A protein surface that mixes greasy side chains with charged ones poses a chemical problem: a binder must cover the hydrophobic groups without stripping water from polar groups and leaving them unpaired. The target here, a glutaredoxin family protein, presented such a surface across its helices and loops, and the binder was a nanobody (VHH).

Target sequence: MANIQHVEGQDKGKVLIYTLSTCSWCKKTKRLLKDLKVAYDYIDVDLEDMEEQDRLELIIMKFNPRASFPTIVINDTESINGYKPREIKERFK

Starting nanobody: EVQLVESGGGVVQPGGSLRLSCAASGFTRRNGFMSWVRQAPGKGPEWVSRIHVEAGFTYYADSVKGRFTISRDNSKNTLYLQMNSLRPEDTALYYCARWEFVANTYDSSSQGTLVTVSS

Predicted structure:
């Protein structure tokens, strides 16, 4: 089972971010959401075991066919794929 | 250790077809993308096509869309590239490579097979 981490903030919908623990763009995305005071959950995919990584890759690809990081999934229906600060700010203003 | 061995290259006239194969050994998991990459004489590597091993998503460079088809036979651990309507600009060394999802890089590649398209 994936290890989901929670960051407190304002409820702007269900926000789940798929990240790598070593990814600088992922860190910038987490920092931006914290500065915007947005509540979100995240999964550091690289810290999961191999079977869970396989499962998560397929889930991510449904929103982001490149399976790149970060992938920000909102309300299980839409995504922002990559560190896109203008788009992120607009979506959560 | 993952080893990739490709075959099927050769000389063909424009408009012809070739099917490349890439046999893999040592794969431990079903995740990730397998890709075909080509390098024309005097040029850098150009990504051609890729397929996700389990999910079956396929992607093609614009220059080959509609002419090339990537596929995989998981029972034989073999990747294929069907190349139709070949053009002289398709002349290149073609090789297969495995993409590692969380490492965000290719972790193995084959040596390459030459495809020459000329009259």

All structures and binding effects were evaluated by computation, and none was measured. Residues were numbered sequentially along each chain, without an antibody numbering scheme. Each mutant was built from and compared with the reference, meaning the best design up to that point. The first reference was the starting nanobody, which could not be placed confidently on the target.

The first mutant combined p.Glu54Arg and p.Tyr59Met, in and beside the binding loop CDR2, with p.Asn104Gln in CDR3. With these made, predicted binding was greatly improved, and the mutant became the reference. A defined pose emerged in which Gln104 hydrogen-bonded to the backbone of target Ala67 and lay against target Phe69. Arg54 rested on target Leu58, while Met59 grazed target Arg66. Glutamine's extra methylene may have brought its amide within reach of the backbone, and losing Glu54 may have eased repulsion from an acidic helix, but the effects could not be separated.

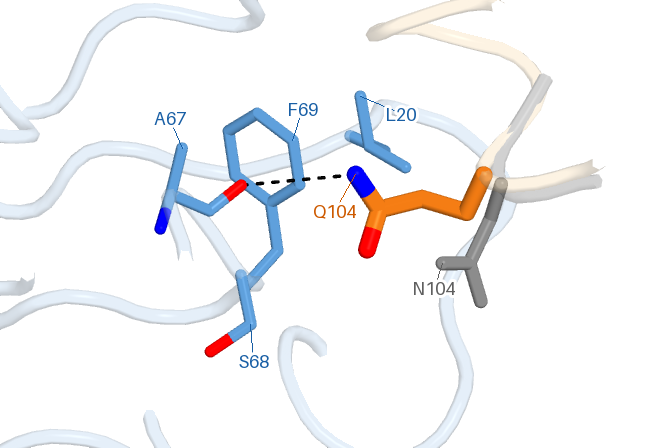
The p.Asn104Gln site, with the old side chain gray, the new one orange, and target Leu20, Ala67, Ser68 and Phe69 blue. Only one of the repeated predictions is pictured each time, with dashes for its possible hydrogen bonds; the text goes by what most predictions agree on, which may be fewer bonds.

The second mutant carried p.Asn31Ser in CDR1 and p.His52Val in CDR2. As long as both were included, the binder was expected to fall far short of the reference. Asn31 had hydrogen-bonded to the backbone of target Asp54, and His52 had lain against target Leu58 and Met61. The shorter replacements perhaps could not reach these partners, and no reliable pose remained.

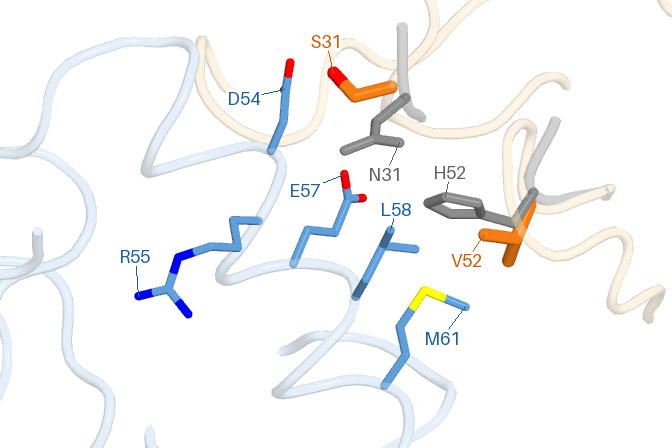
Mutations p.Asn31Ser and p.His52Val, overlaid on the reference near target Asp54, Leu58 and Met61.

After p.Arg30Thr, p.Phe33Thr and p.Arg50Gly, the third mutant's modelled interface was plausibly less stable than the reference's. Phe33 in CDR1 had covered target Met61, whereas threonine only brushed target Glu57. Position 30 had no lasting contact either way. Binder His52 gained contact with target Glu57, but binder Phe57 left target Pro65. Removing Arg50 ended a close approach to the like-charged target Arg66, so any relief was apparently outweighed, possibly by loss of the aromatic ring against methionine.

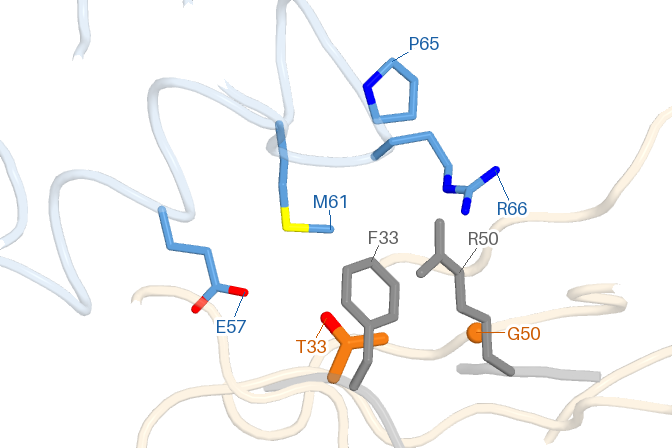
Mutations p.Phe33Thr and p.Arg50Gly with target Glu57, Met61, Pro65 and Arg66.

Relative to the reference, p.Arg54Val with p.Thr58Lys made the fourth mutant a better predicted binder, and both mutations were carried forward. Val54 only skimmed target Leu58, where arginine had made fuller contact, and neither residue at position 58 engaged the target steadily. The contacts did not explain the gain.

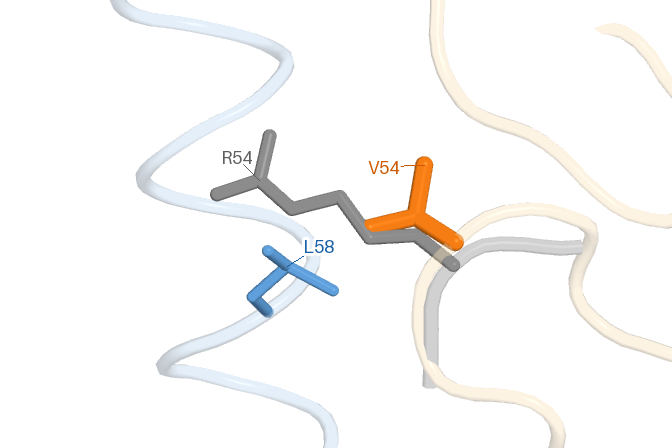
Mutation p.Arg54Val beside target Leu58.

For the fifth mutant, p.His52Leu with p.Phe101Asn, computed binding strength seemed far lower than for the new reference. His52 had been hydrogen-bonding to target Glu57 while touching target Met61, and Phe101 in CDR3 had nestled among target Val45, Glu57, Ala67 and Phe69. Leucine's side chain could form no hydrogen bond, and asparagine was small and polar for a largely hydrophobic patch. Either change might have explained why this mutant had no dependable placement.

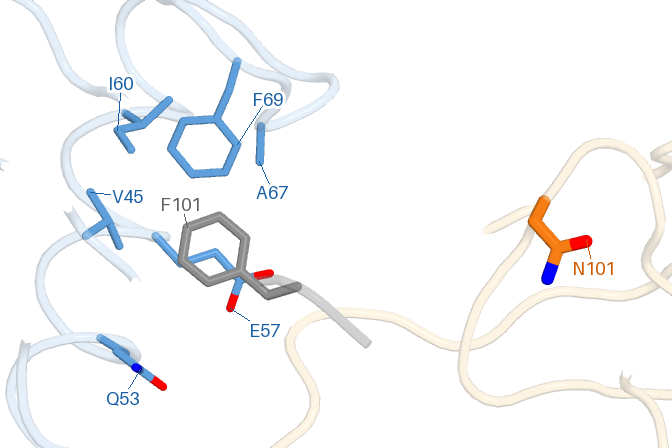
Mutation p.Phe101Asn, overlaid on the reference among target Val45, Glu57, Ala67 and Phe69.

The sixth mutant, p.His52Ser with p.Val53Ser, was flagged for a possible large loss of predicted affinity. Its position on the target became uncertain. Val53 had made no steady contact, so suspicion fell on position 52, where serine was probably too short to span target Glu57 and Met61. A role for Val53 in shaping the loop remained possible.

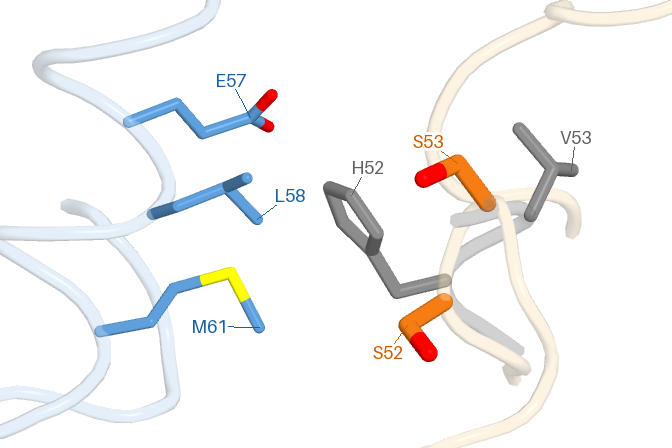
Mutations p.His52Ser and p.Val53Ser, overlaid on the reference near target Glu57, Leu58 and Met61.

When p.Asn31Ser, p.His52Ser and p.Phe101Ile were made together in the seventh mutant, binding was predicted to be severely compromised. The mutations replaced the side chains that had hydrogen-bonded to target Asp54 and Glu57, along with the ring beside target Phe69. Isoleucine kept position 101 hydrophobic, but without a credible pose its fit could not be judged.

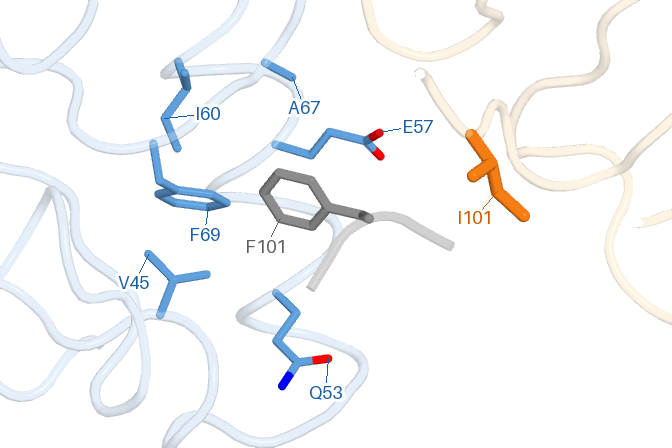
Mutation p.Phe101Ile, overlaid on the reference among target Val45, Glu57, Ala67 and Phe69.

With p.Phe33Thr, p.His52Ser and p.Val54Arg included, the eighth mutant was expected to underperform the reference by a wide margin. Phe33 and His52 had both leaned on target Met61, and shrinking them together plausibly left it uncovered. No clear binding mode survived, although arginine at position 54 had been compatible with one earlier.

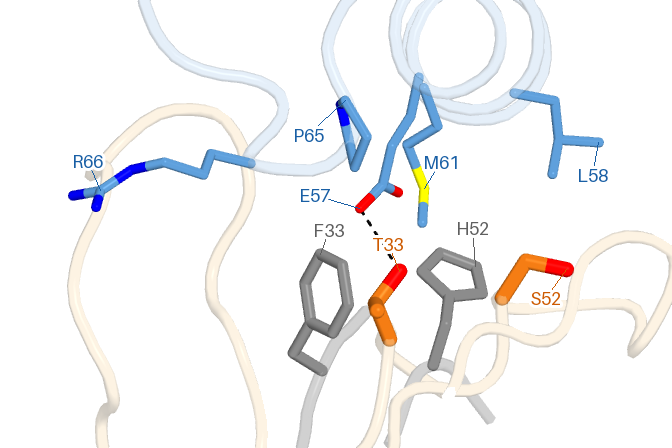
Mutations p.Phe33Thr and p.His52Ser with target Glu57, Leu58, Met61, Pro65 and Arg66.

After p.Phe33Asp, p.Arg50Phe and p.Gln104Tyr, the ninth mutant's modelled interface was plausibly much less stable. Aspartate replaced the ring on target Met61 with a negative charge, probably unwelcome near target Glu57. Tyrosine may have been too bulky to reproduce the bond from Gln104 to the backbone of target Ala67, while Arg50 had only grazed target Arg66. No trustworthy pose was available to distinguish these explanations.

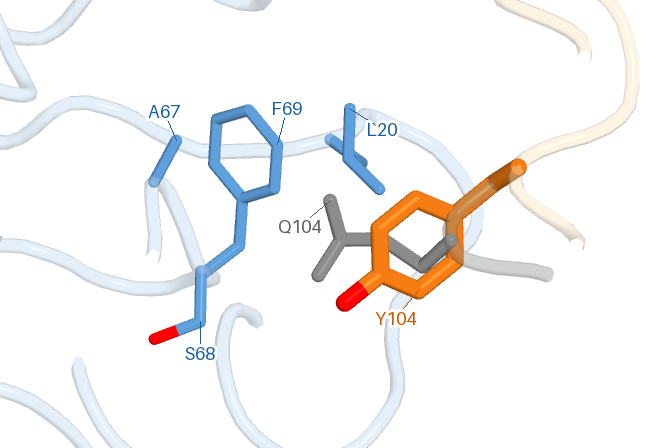
Mutation p.Gln104Tyr, overlaid on the reference near target Leu20, Ala67, Ser68 and Phe69.

Predicted binding strength for the tenth mutant, p.Phe33Thr with p.His52Ser, seemed far below that of the reference. This was the eighth mutant with Val54 retained, and it too lacked a settled pose. The arginine was therefore unnecessary for that loss, which pointed to the contacts of Phe33 and His52 around target Met61 and Glu57.

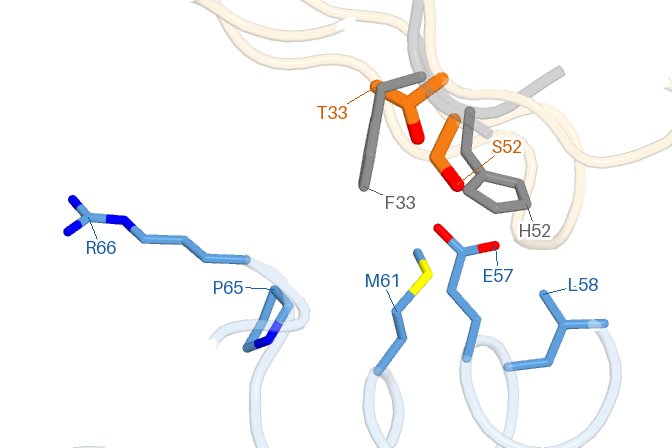
Mutations p.Phe33Thr and p.His52Ser, overlaid on the reference near target Glu57, Met61 and Arg66.

Compared with the reference, p.Ala55Val in CDR2 and p.Ala103Lys in CDR3 made the eleventh mutant a better predicted binder, and it became the reference. Val55 touched target Leu58 and Met61 as lightly as alanine had, and position 103 still had no steady partner. The visible gain was next door, where binder Val102 now met target Val45. A small shift of CDR3, or long-range attraction between lysine and the acidic site, might have contributed, but neither mutation was tested alone.

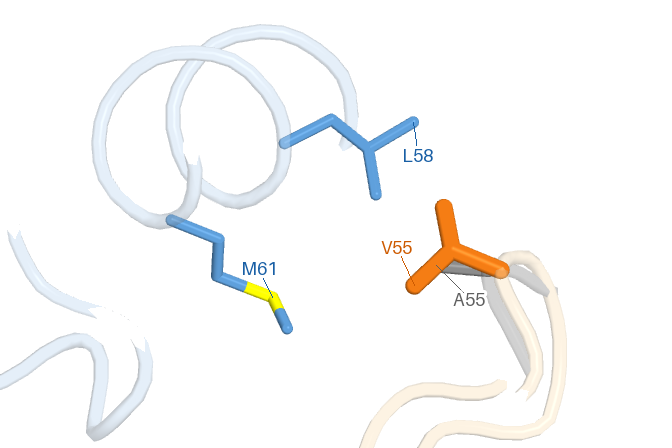
Mutation p.Ala55Val beside target Leu58 and Met61.

The twelfth mutant, p.His52Ser with p.Met59Gly, drew a flag for a possible steep drop in computed affinity. It gave up the histidine that bonded to target Glu57 and the methionine that by now lay along target Arg66, and it could not be placed reliably. Glycine may also have loosened the strand following CDR2.

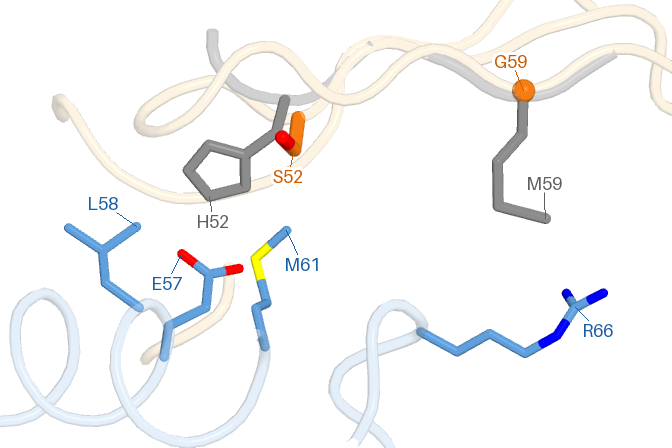
Mutations p.His52Ser and p.Met59Gly, overlaid on the reference near target Glu57, Met61 and Arg66.

When p.His52Ser and p.Val53Ser were made again on the updated reference, the thirteenth mutant's binding was predicted to be heavily compromised. As before, no convincing pose was found. Val55 and Lys103 evidently could not compensate for this pair, whose likeliest cost was the hold of His52 on target Glu57 and Met61.

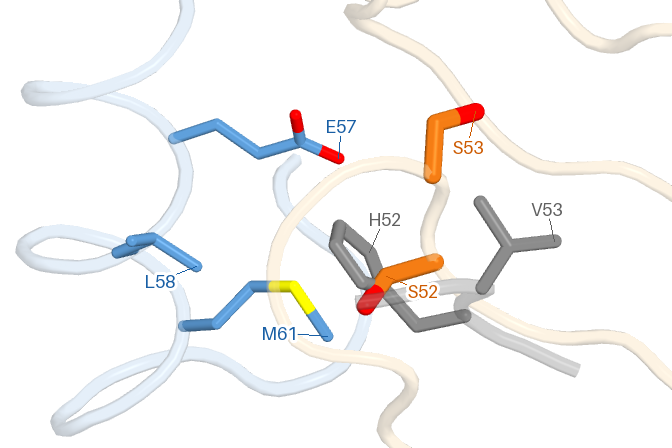
Mutations p.His52Ser and p.Val53Ser with target Glu57, Leu58 and Met61.

So long as it carried p.Phe33Thr, p.Val54Arg and p.Met59Gly, the fourteenth mutant was expected to trail the reference badly. It kept a pose, in which position 33 traded contact with target Met61 for a hydrogen bond to target Glu57, while His52 lost its own bond to that glutamate. Position 59 left target Arg66 and only brushed target Pro65, and Arg54 found no steady partner. Binder Phe57 and Val102 lost contact with target Pro65 and Leu20, respectively. Binder Asn31 gained a hydrogen bond to target Asp54 and binder Trp47 settled against target Pro65 and Arg66, but these additions apparently did not repay the losses.

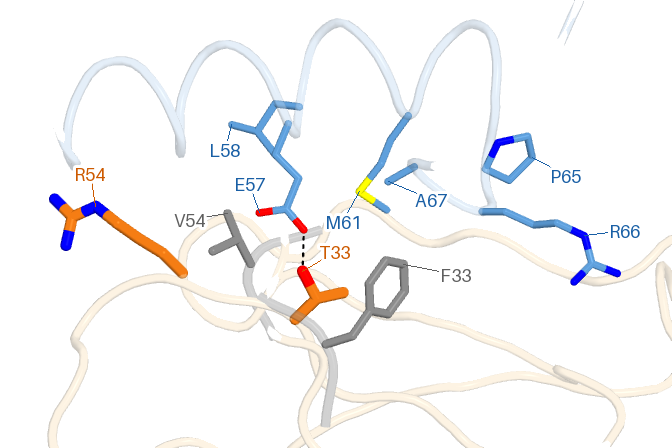
Mutations p.Phe33Thr and p.Val54Arg with target Glu57, Leu58, Met61, Pro65 and Arg66.

After p.Val53Ser and p.Phe101Ile, the fifteenth mutant's computed interface was plausibly far less stable. Position 53 still made no lasting contact. Ile101 kept target Glu57, Ala67 and Phe69 but missed target Val45 and Gln53, which the ring had reached. Binder Val102 also left target Val45, and Gln104 lost both its backbone hydrogen bond and its contact with target Phe69. New contacts formed from Gln104 to target Leu20 and from Phe33 to target Arg66. The pattern suggested that the flat ring helped seat the surrounding loop in a way that branched isoleucine could not.

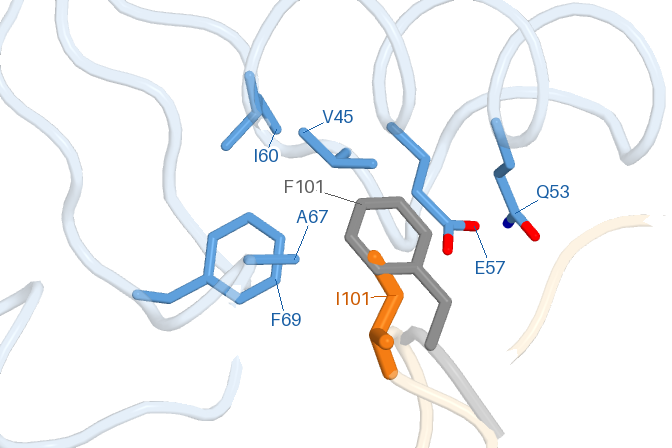
Mutation p.Phe101Ile among target Val45, Gln53, Glu57, Ile60, Ala67 and Phe69.

Relative to the reference, p.Phe33Thr with p.Val54Arg made the sixteenth mutant a much poorer predicted binder, even with Met59 intact. Thr33 again bonded to target Glu57 instead of covering target Met61. Arg54 grazed target Asp54, while binder Arg29 lost its salt bridge to that aspartate and its contact with target Met50. Binder His52 and Val55 gained contact with target Leu58, but Val102 left target Leu20. The new hydrogen bond, which had to compete with water, was probably a poor exchange for the lost packing and salt bridge.

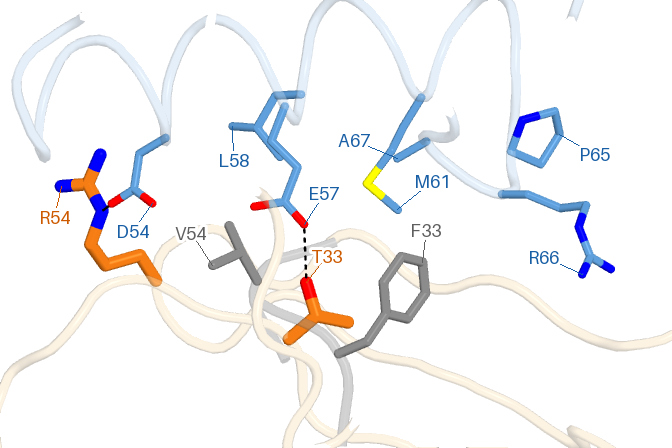
Mutations p.Phe33Thr and p.Val54Arg with target Asp54, Glu57, Leu58 and Met61.

The best design overall was the eleventh mutant, which differed from the start by p.Glu54Val, p.Ala55Val, p.Thr58Lys, p.Tyr59Met, p.Ala103Lys and p.Asn104Gln. It was predicted to bind far better than the starting nanobody, although confidence in its interface was only moderate.

Final nanobody: EVQLVESGGGVVQPGGSLRLSCAASGFTRRNGFMSWVRQAPGKGPEWVSRIHVVVGFKMYADSVKGRFTISRDNSKNTLYLQMNSLRPEDTALYYCARWEFVKQTYDSSSQGTLVTVSS

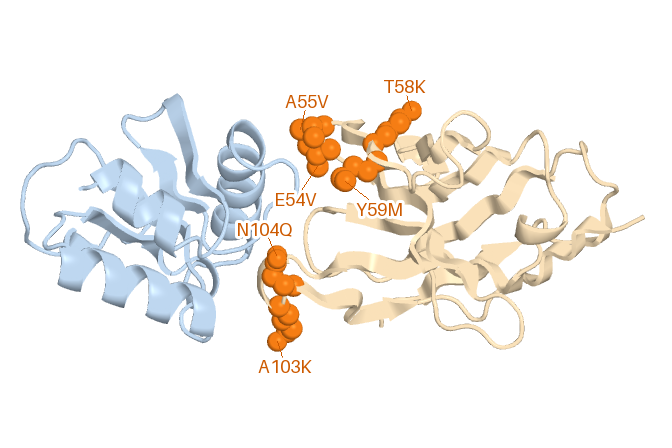
The final complex, with the target pale blue, the binder pale orange and the side chains that differ from the start as orange spheres.

The predictions favored a binder that held two neighbouring patches. On one, aromatic Phe101 and hydrophobic Val102 covered the surface around target Val45, while the amide of Gln104 reached the backbone of target Ala67 beside target Phe69. On the other, the rings of Phe33 and His52 covered target Met61, with the histidine also hydrogen-bonding to target Glu57. At the edges, positively charged Arg29 paired with target Asp54, and hydrophobic Phe57 and Met59 lay on target Pro65 and Arg66. Valines at binder positions 54 and 55 and lysines at 58 and 103 accompanied gains, for reasons that remained unclear.

The predictions disfavored every mutant that replaced Phe33, His52 or Phe101, and all that replaced His52 lost a defined pose, although none of these residues was changed alone. They thus favored keeping all three rings and Gln104, and avoiding small polar or aliphatic substitutes at the ring positions, even where a substitute offered a new hydrogen bond.